Antibody mutations against a bacterial glycogen-binding domain protein

The target is a bacterial protein containing an AMP-activated protein kinase glycogen-binding domain.

Target sequence: MKRLILQLTAVTLCLTGCAATHYHERKSERVTFYLMAPGAEKVEFVSSLDAYNPHRASRLSGSRWAVTVVPNSEFRYFYIVDGAVFLPECELYEKDDFGSRNCVYVPGK

Starting antibody Fv: VH: QVQLQESGPGLVKPSQTLSLTCSFSGFSLDAEGVGVGWIRQPSGKGLEWLAHIRWDGKKHYNPSLKSRLTISKDTSKNQVSLKITSVTAADTAVYFCARLDLIRRNLDSWGQGTLVTVSS VL: DIQMTQSTSSLSASVGDRVTITCRASQSVGIFLNWYQQKPGKAVKLLIYWASTLQSGVPSRFSGSGSGTDYTLTISSLQQEDFATYFCQQGFTPLLTFGQGTKLEIK

Predicted complex (target, then binder):
């Protein structure tokens, strides 16, 4: 069981009044991930939930994108924004097998 | 401009060690998300990945050949080396080195290849 | 080990034809499927990564599709310079594997 240590310093900086560029909200068994991506024409969510098959996020407003998943375990993820990898600021990170950081979602907390 | 160039002995006798060098320019193996790998192709056959080494020094080897392979880097010389021990005729192939994009997970720039023949 | 299978080893076609080359993975490789072109005497060229994303400088007549285990490379109108061998390759794990190749020959 190899877990990265929580990074506390990033949380402190966000409390100074910045608007969140990435966040998630849980409702029942569903988790909706939100990304602020100004000027983006395509946003995809890729995760270990289904072996990194891409899921197209829906544009809710001009800059805000959303995708909903039903996770049953912790998982790693990142975004592809207009064909480029995008890793947002996250509370938890884990390196994938290629040495690149992924965001980590842990259910229940 | 990204360029990679393989160099090797051309001819190697069975049971000897094959040593290959990849010299590259136009990128640094110190850059995060960069690797260099080796691929071989026997005459008239497909491509077989052998090994790669990452910017951070981590190495991966083809499991079927792992006991015979050693990959190393010299980032100050922009070089990556591969050694294959105990060669046989089955190791006769064209050997390529290529840049591995560890973010996109592809081999985005290849050398022209160098032929190595194992012959007694 | 993830096995990549290109069931067709050789394909004959004429200039102007639409050509489809298939690739099957032994397990899901998700988005991490690449296509390469090899011509004699030339460096191997990356055509498509992330299953369907065209590499810079590659003509738009090339396209890729598929997910999970089944992938295709399509050339919409074959040109003289497209006669080559085509390989799929998975990047799902760092233990990279290639398909056997499909040689595209002039009819």
């Amino acid at each position: 069981m190899k877990r990265l240590i929580l990074q506390l310093t990033a949380v402190t900086l966000c409390l100074t009044g910045c608007a969140a560029t990435h966040y998630h909200e849980r409702k029942s068994e569903r988790v909706t991930f939100y990304l602020m991506a100004p000027g983006a024409e395509k946003v995809e969510f890729v995760s270990s939930l289904d072996a990194y098959n891409p899921h197209r996020a829906s544009r809710l407003s001009g800059s805000r994108w959303a995708v909903t998943v039903v996770p049953n375990s912790e998982f790693r993820y990142f975004y592809i924004v207009d064909g480029a990898v995008f890793l947002p600021e996250c509370e938890l990170y884990e390196k994938d097998d290629f040495g690149s950081r992924n965001c980590v979602y842990v259910p229940g907390k | 401009q990204v360029q990679l160039q393989e160099s090797g002995p051309g001819l190697v006798k069975p049971s000897q060690t094959l040593s290959l060098t990849c010299s590259f320019s136009g990128f640094s193996l110190d850059a995060e998300g960069v690797g260099v790998g080796w691929i071989r192709q026997p005459s008239g056959k497909g491509l077989e990945w052998l090994a790669h080494i990452r910017w951070d020094g981590k190495k991966h080897y083809n499991p079927s050949l792992k006991s015979r392979l050693t990959i190393s880097k010299d980032t100050s010389k922009n070089q990556v080396s591969l050694k294959i021990t105990s060669v046989t005729a089955a190791d006769t192939a064209v050997y390529f080195c290529a840049r591995l994009d560890l973010i996109r997970r592809n081999l985005d720039s290849w050398g022209q290849g160098t032929l190595v023949t194992v012959s007694s | 080990d993830i096995q990549m299978t290109q069931s067709t080893s050789s394909l004959s076609a004429s200039v102007g034809d639409r050509v489809t080359i298939t690739c099957r993975a032994s397990q899901s490789v998700g988005i991490f499927l690449n296509w390469y072109q090899q011509k004699p005497g030339k460096a191997v060229k990356l055509l498509i990564y992330w299953a369907s994303t065209l590499q810079s400088g590659v003509p738009s007549r090339f396209s890729g599709s598929g997910s999970g285990t089944d992938y295709t490379l399509t050339i919409s109108s074959l040109q003289q310079e497209d006669f080559a061998t085509y390989f799929c390759q998975q990047g799902f794990t760092p233990l990279l594997t290639f398909g056997q190749g499909t040689k595209l020959e002039i009819k």

Numbering is sequential along each chain. The target's site includes a loop from Ala51 to Pro54, hydrophobic strand residues Phe78, Ile80 and Val85, and a stretch from Asp96 to Ser100 that sets two acidic side chains beside Phe98. All structures and binding effects described here are computed, not measured.

1. What does light-chain Ser28→Val + Pro94→His do to the strength of the complex? Prediction: It weakens it. Val28 rests on target Ala51, which serine only grazed. His94 keeps proline's contacts with target Asp97 and Phe98 and adds a hydrogen bond to Asp97, but light-chain Leu96 loses its packing against Phe98. That loss may outweigh the new bond, though neither mutation is tested alone. The starting design stays.

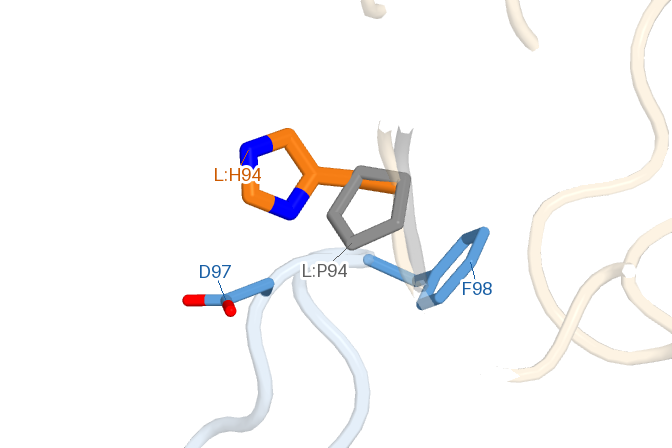
Light-chain Pro94→His beside target Asp97 and Phe98, with the old side chain gray, the new one orange and target residues blue. Only one of the repeated predictions is pictured each time, with dashes for its possible hydrogen bonds; the text goes by what most predictions agree on, which may be fewer bonds.

2. Does heavy-chain Arg54→Tyr + His60→Tyr with light-chain Gly91→Tyr + Pro94→Ala raise affinity? Prediction: No, it greatly reduces it. Originally, Arg54 hydrogen-bonds to the backbone of target Asp97, and the other three residues lie against or near target Asp97 or Phe98. The variant cannot be placed reliably, so its contacts are unknown, but three added tyrosines may crowd this loop. The mutations are dropped.

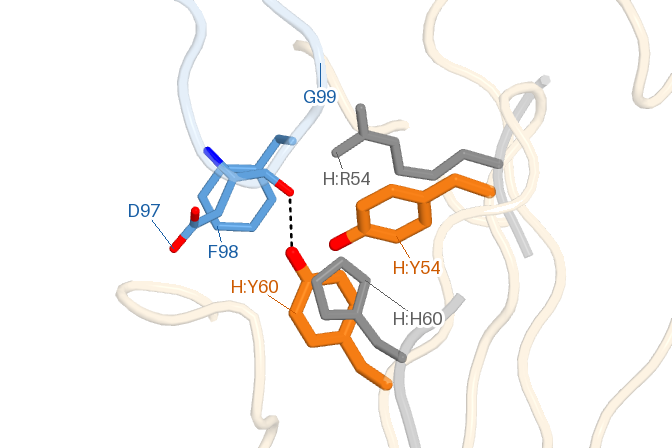
Heavy-chain Arg54→Tyr + His60→Tyr with target Asp97, Phe98 and Gly99.

3. How does heavy-chain Arg54→Thr + light-chain Phe92→Leu alter recognition of the target? Prediction: Recognition worsens. Leu92 still meets target Ala51, but the short Thr54 lacks arginine's bond to the target Asp97 backbone, and heavy-chain Trp55 comes away from target Gly99. A looser hold on this stretch is a plausible cause. The starting design remains the best design so far.

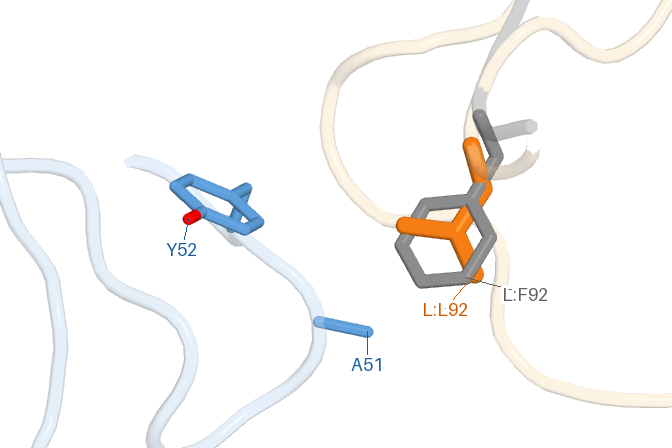
Light-chain Phe92→Leu with target Ala51 and Tyr52.

4. Is binding gained or reduced with heavy-chain Trp55→His + Arg105→Val? Prediction: Sharply reduced. Trp55 lies against target Gly99, while Arg105 forms a salt bridge with target Asp96 and leans on Phe98. No dependable complex emerges for the variant. Valine cannot supply the charge pair, which may explain the drop, although the smaller ring at position 55 could contribute. Neither mutation is kept.

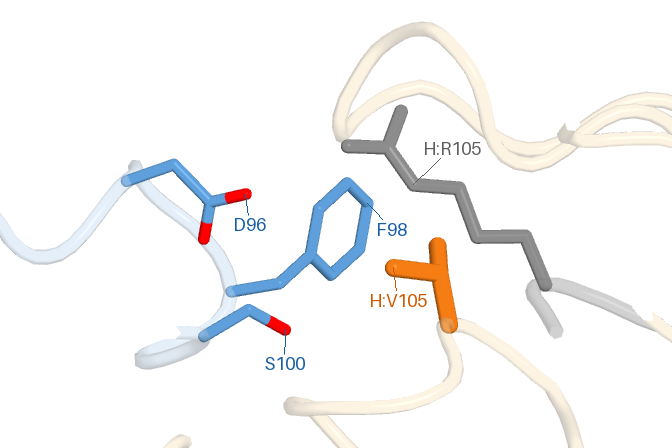
Heavy-chain Arg105→Val with target Asp96, Phe98 and Ser100.

5. What does heavy-chain His60→Arg with light-chain Phe32→Trp + Trp50→Tyr + Phe92→Tyr do to the complex? Prediction: It strengthens it. Arg60 hydrogen-bonds to the backbone of target Asp97, a residue histidine hardly reached. Trp32 preserves contact with target Tyr52 and Phe78, and Tyr92 with target Ala51, while Tyr50 covers less than tryptophan, retaining target Gly83 and Val85. Nearby, light-chain Ser28 gains a hydrogen bond to target Asn53 and light-chain Ile31 settles against target Phe78 and Ile80, though heavy-chain Trp55 leaves target Gly99. No single mutation can take the credit, and all four are carried forward.

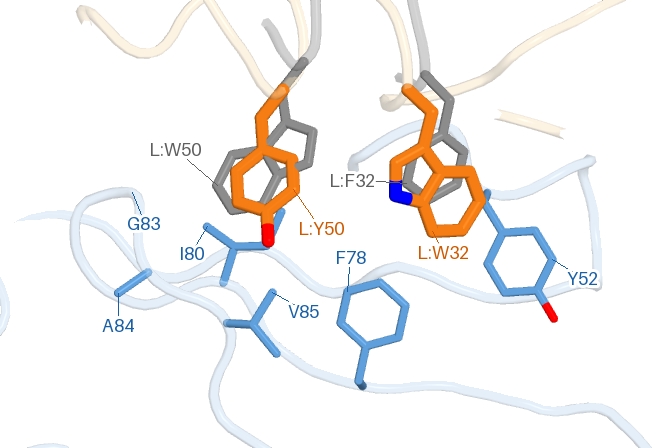
Light-chain Trp50→Tyr + Phe32→Trp with target Tyr52, Phe78, Ile80 and Gly83 to Val85.

6. Is heavy-chain Leu102→Thr + Ile103→Thr a gain-of-affinity change? Prediction: Yes, affinity improves. The threonines keep their predecessors' contacts with target Phe98 and Val85, respectively. Heavy-chain Arg54 now bonds to the backbones of both target Asp97 and Phe98 and presses against Phe98, while light-chain Tyr50 loses its packing against target Gly83. Smaller, more polar side chains may let the heavy chain seat better. Both join the best design so far.

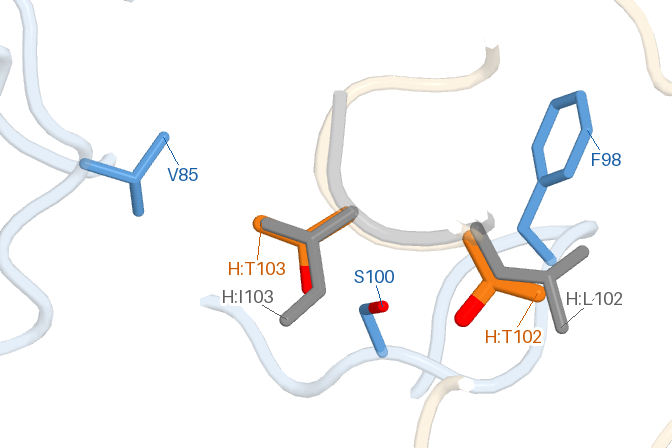
Heavy-chain Leu102→Thr + Ile103→Thr with target Val85, Phe98 and Ser100.

7. How does heavy-chain Arg60→His alter recognition? Prediction: Recognition is essentially unchanged. This reversal trades the hydrogen bond to the target Asp97 backbone for a glancing contact. The bond seems dispensable, perhaps because heavy-chain Arg54 holds the same loop. Arg60 stays.

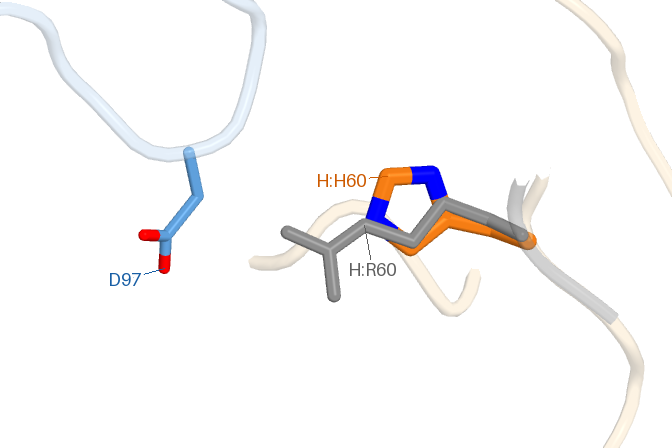
Heavy-chain Arg60→His with target Asp97.

8. Is binding gained or reduced with light-chain Gly30→Asn + Tyr50→Arg + Tyr92→His + Thr93→Gln? Prediction: Greatly reduced. Beforehand, Gly30 skims target Ala51 to Asn53, Tyr50 sits on target Ile80 and Val85, Tyr92 meets target Ala51, and Thr93 brushes target Phe98. The variant's placement is uncertain. A charge facing hydrophobic residues, or a side chain where glycine had none, could be responsible. All four are discarded.

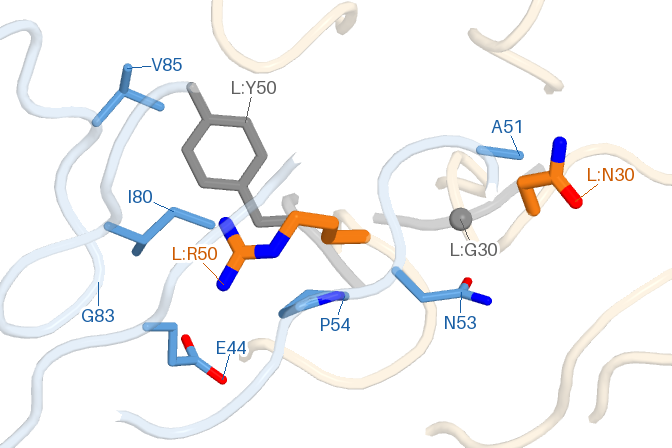
Light-chain Tyr50→Arg + Gly30→Asn with target residues including Ala51, Asn53, Ile80 and Val85.

9. What does light-chain Trp32→Phe do to the strength of the complex? Prediction: Nothing notable. Either ring lies against target Tyr52 and Phe78, suggesting that tryptophan's extra size adds little here. The best design so far keeps Trp32.

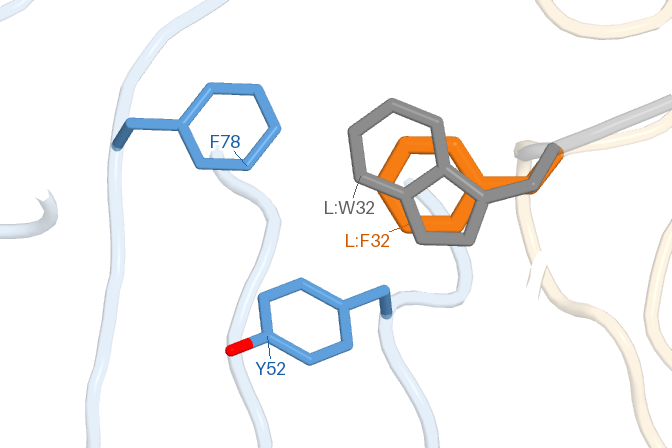
Light-chain Trp32→Phe with target Tyr52 and Phe78.

10. Is light-chain Gly30→Arg a gain-of-affinity substitution? Prediction: No, affinity falls steeply. Glycine makes only faint contact with target Ala51, Tyr52 and Asn53, yet with arginine the antibody finds no convincing fit. The position may lack room for a long side chain, or need a backbone shape that glycine adopts easily. Either reason could also apply to asparagine in step 8. Gly30 stays.

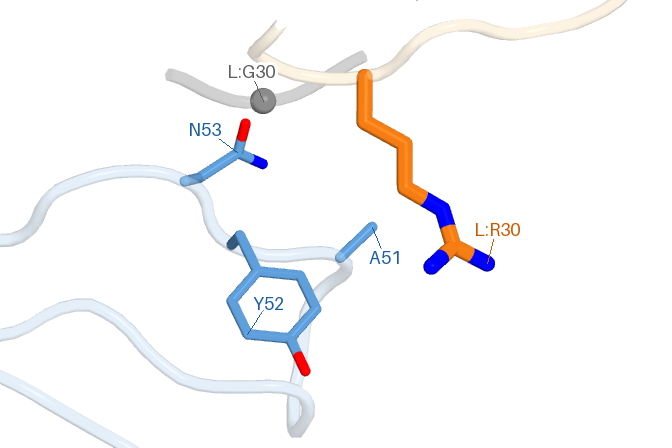
Light-chain Gly30→Arg with target Ala51, Tyr52 and Asn53.

11. How does light-chain Tyr50→Ile alter recognition? Prediction: Recognition improves. Tyrosine spans target Ile80 and Val85, whereas isoleucine engages only Ile80, and light-chain Thr53 gains a hydrogen bond to the target Gly83 backbone. A compact hydrophobic side chain probably suits Ile80 while letting the neighbouring threonine approach. Ile50 is carried forward.

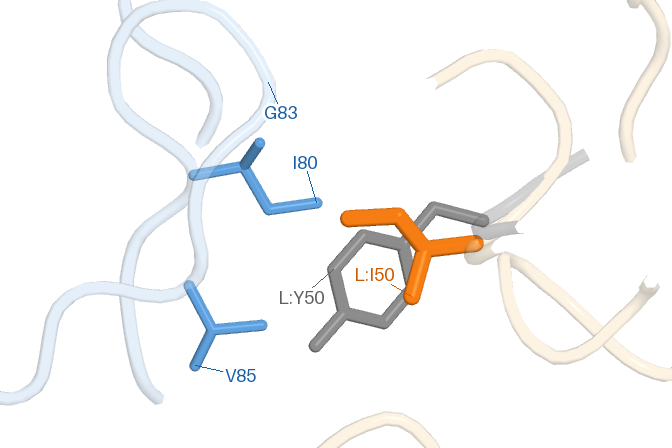
Light-chain Tyr50→Ile with target Ile80, Gly83 and Val85.

12. Is binding gained or reduced with heavy-chain Thr102→Ile + light-chain Trp32→Leu? Prediction: Markedly reduced. In the best design so far, Thr102 contacts target Phe98 and bonds through its backbone to target Ser100, while Trp32 rests on target Phe78. The new contacts cannot be established. Losing the aromatic ring may matter, as may added bulk at position 102, but this step cannot separate them. Both mutations are dropped.

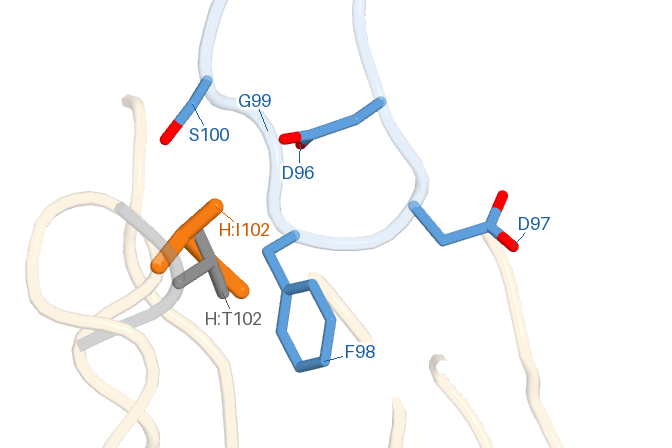
Heavy-chain Thr102→Ile with target Asp96 to Ser100.

13. What does light-chain Ser28→Arg + Tyr49→Asp + Ile50→Leu + Tyr92→Asn do to the complex? Prediction: Its strength stays about the same. Arg28 gives up serine's bond to target Asn53 and lies on target Ala51, which Asn92 vacates. Asp49 loses a marginal contact with target Gly83, and Leu50 only brushes target Ile80 and its neighbours. Light-chain Ile31 leaves target Phe78, and heavy-chain Arg104 replaces light-chain Thr53 in bonding to the target Gly83 backbone. Gains and losses may cancel, and the mutations are not adopted.

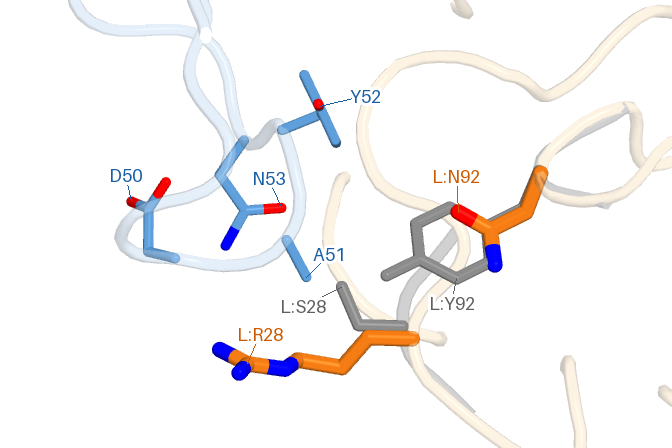
Light-chain Ser28→Arg + Tyr92→Asn with target Asp50 to Asn53.

14. Does heavy-chain Ala31→Val + light-chain Pro94→Val raise affinity? Prediction: No, affinity is about the same. Heavy-chain position 31 has no consistent target contact either way, and Val94 reproduces proline's packing against target Asp97 and Phe98. A small nonpolar residue appears sufficient there. Neither mutation is kept.

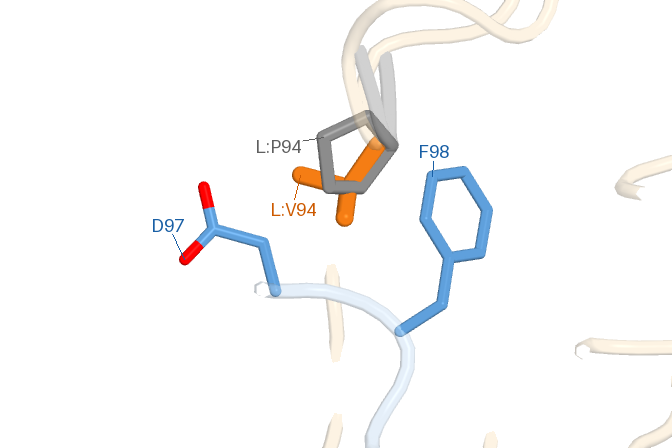
Light-chain Pro94→Val with target Asp97 and Phe98.

15. How does heavy-chain Arg105→Met with light-chain Trp32→Phe + Tyr92→Phe + Thr93→Tyr alter recognition? Prediction: Recognition worsens severely. Arg105 pairs with target Asp96, and the three light-chain residues face target Phe78, Ala51 and Phe98, respectively. The variant yields no trustworthy arrangement. Both phenylalanines occur in the starting design, so suspicion falls on the missing positive charge, as in step 4, or on the bulk of Tyr93. The mutations are rejected.

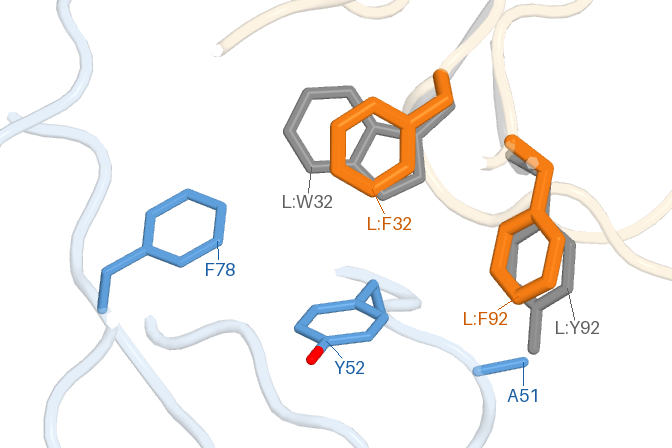
Light-chain Trp32→Phe + Tyr92→Phe, overlaid on the earlier design's pose, with target Ala51, Tyr52 and Phe78.

The overall best design comes from step 11 and is predicted to bind far better than the start, with a confidently modelled interface. It carries heavy-chain His60→Arg + Leu102→Thr + Ile103→Thr and light-chain Phe32→Trp + Trp50→Ile + Phe92→Tyr.

Final sequence: VH: QVQLQESGPGLVKPSQTLSLTCSFSGFSLDAEGVGVGWIRQPSGKGLEWLAHIRWDGKKRYNPSLKSRLTISKDTSKNQVSLKITSVTAADTAVYFCARLDTTRRNLDSWGQGTLVTVSS VL: DIQMTQSTSSLSASVGDRVTITCRASQSVGIWLNWYQQKPGKAVKLLIYIASTLQSGVPSRFSGSGSGTDYTLTISSLQQEDFATYFCQQGYTPLLTFGQGTKLEIK

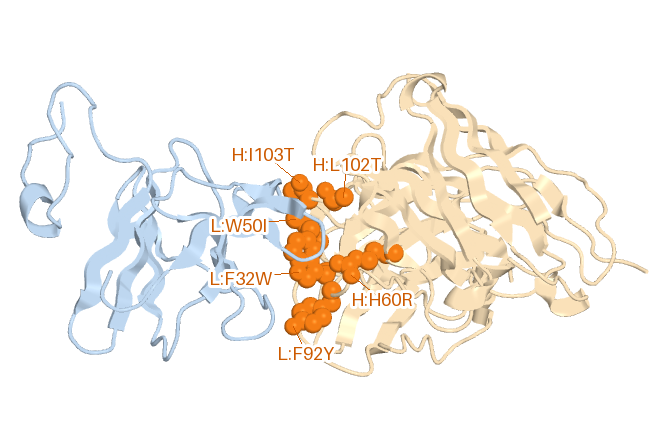
The final complex, with the target pale blue, the antibody pale orange and side chains that differ from the start as orange spheres.

Around target Asp96 to Phe98, the predictions favor heavy-chain Arg105 for its salt bridge and Arg54 for its hydrogen bonds to the backbone, although neither is mutated alone. They also favor the threonine pair at heavy-chain 102 and 103, with nonpolar light-chain residues 94 and 96 flanking target Phe98.

Against target Phe78 and Ile80, the favored light chain retains Ile31, has an aromatic ring at 32, and uses compact isoleucine at 50, with Thr53 bonding to target Gly83. Heavy-chain positions 31 and 60 appear more forgiving.

The clearest change to avoid is a large side chain in place of light-chain Gly30. More tentatively, the predictions argue against removing the positive charge opposite target Asp96, crowding the target's Asp97 and Phe98 with extra rings, or placing a charge against target Ile80 and Val85.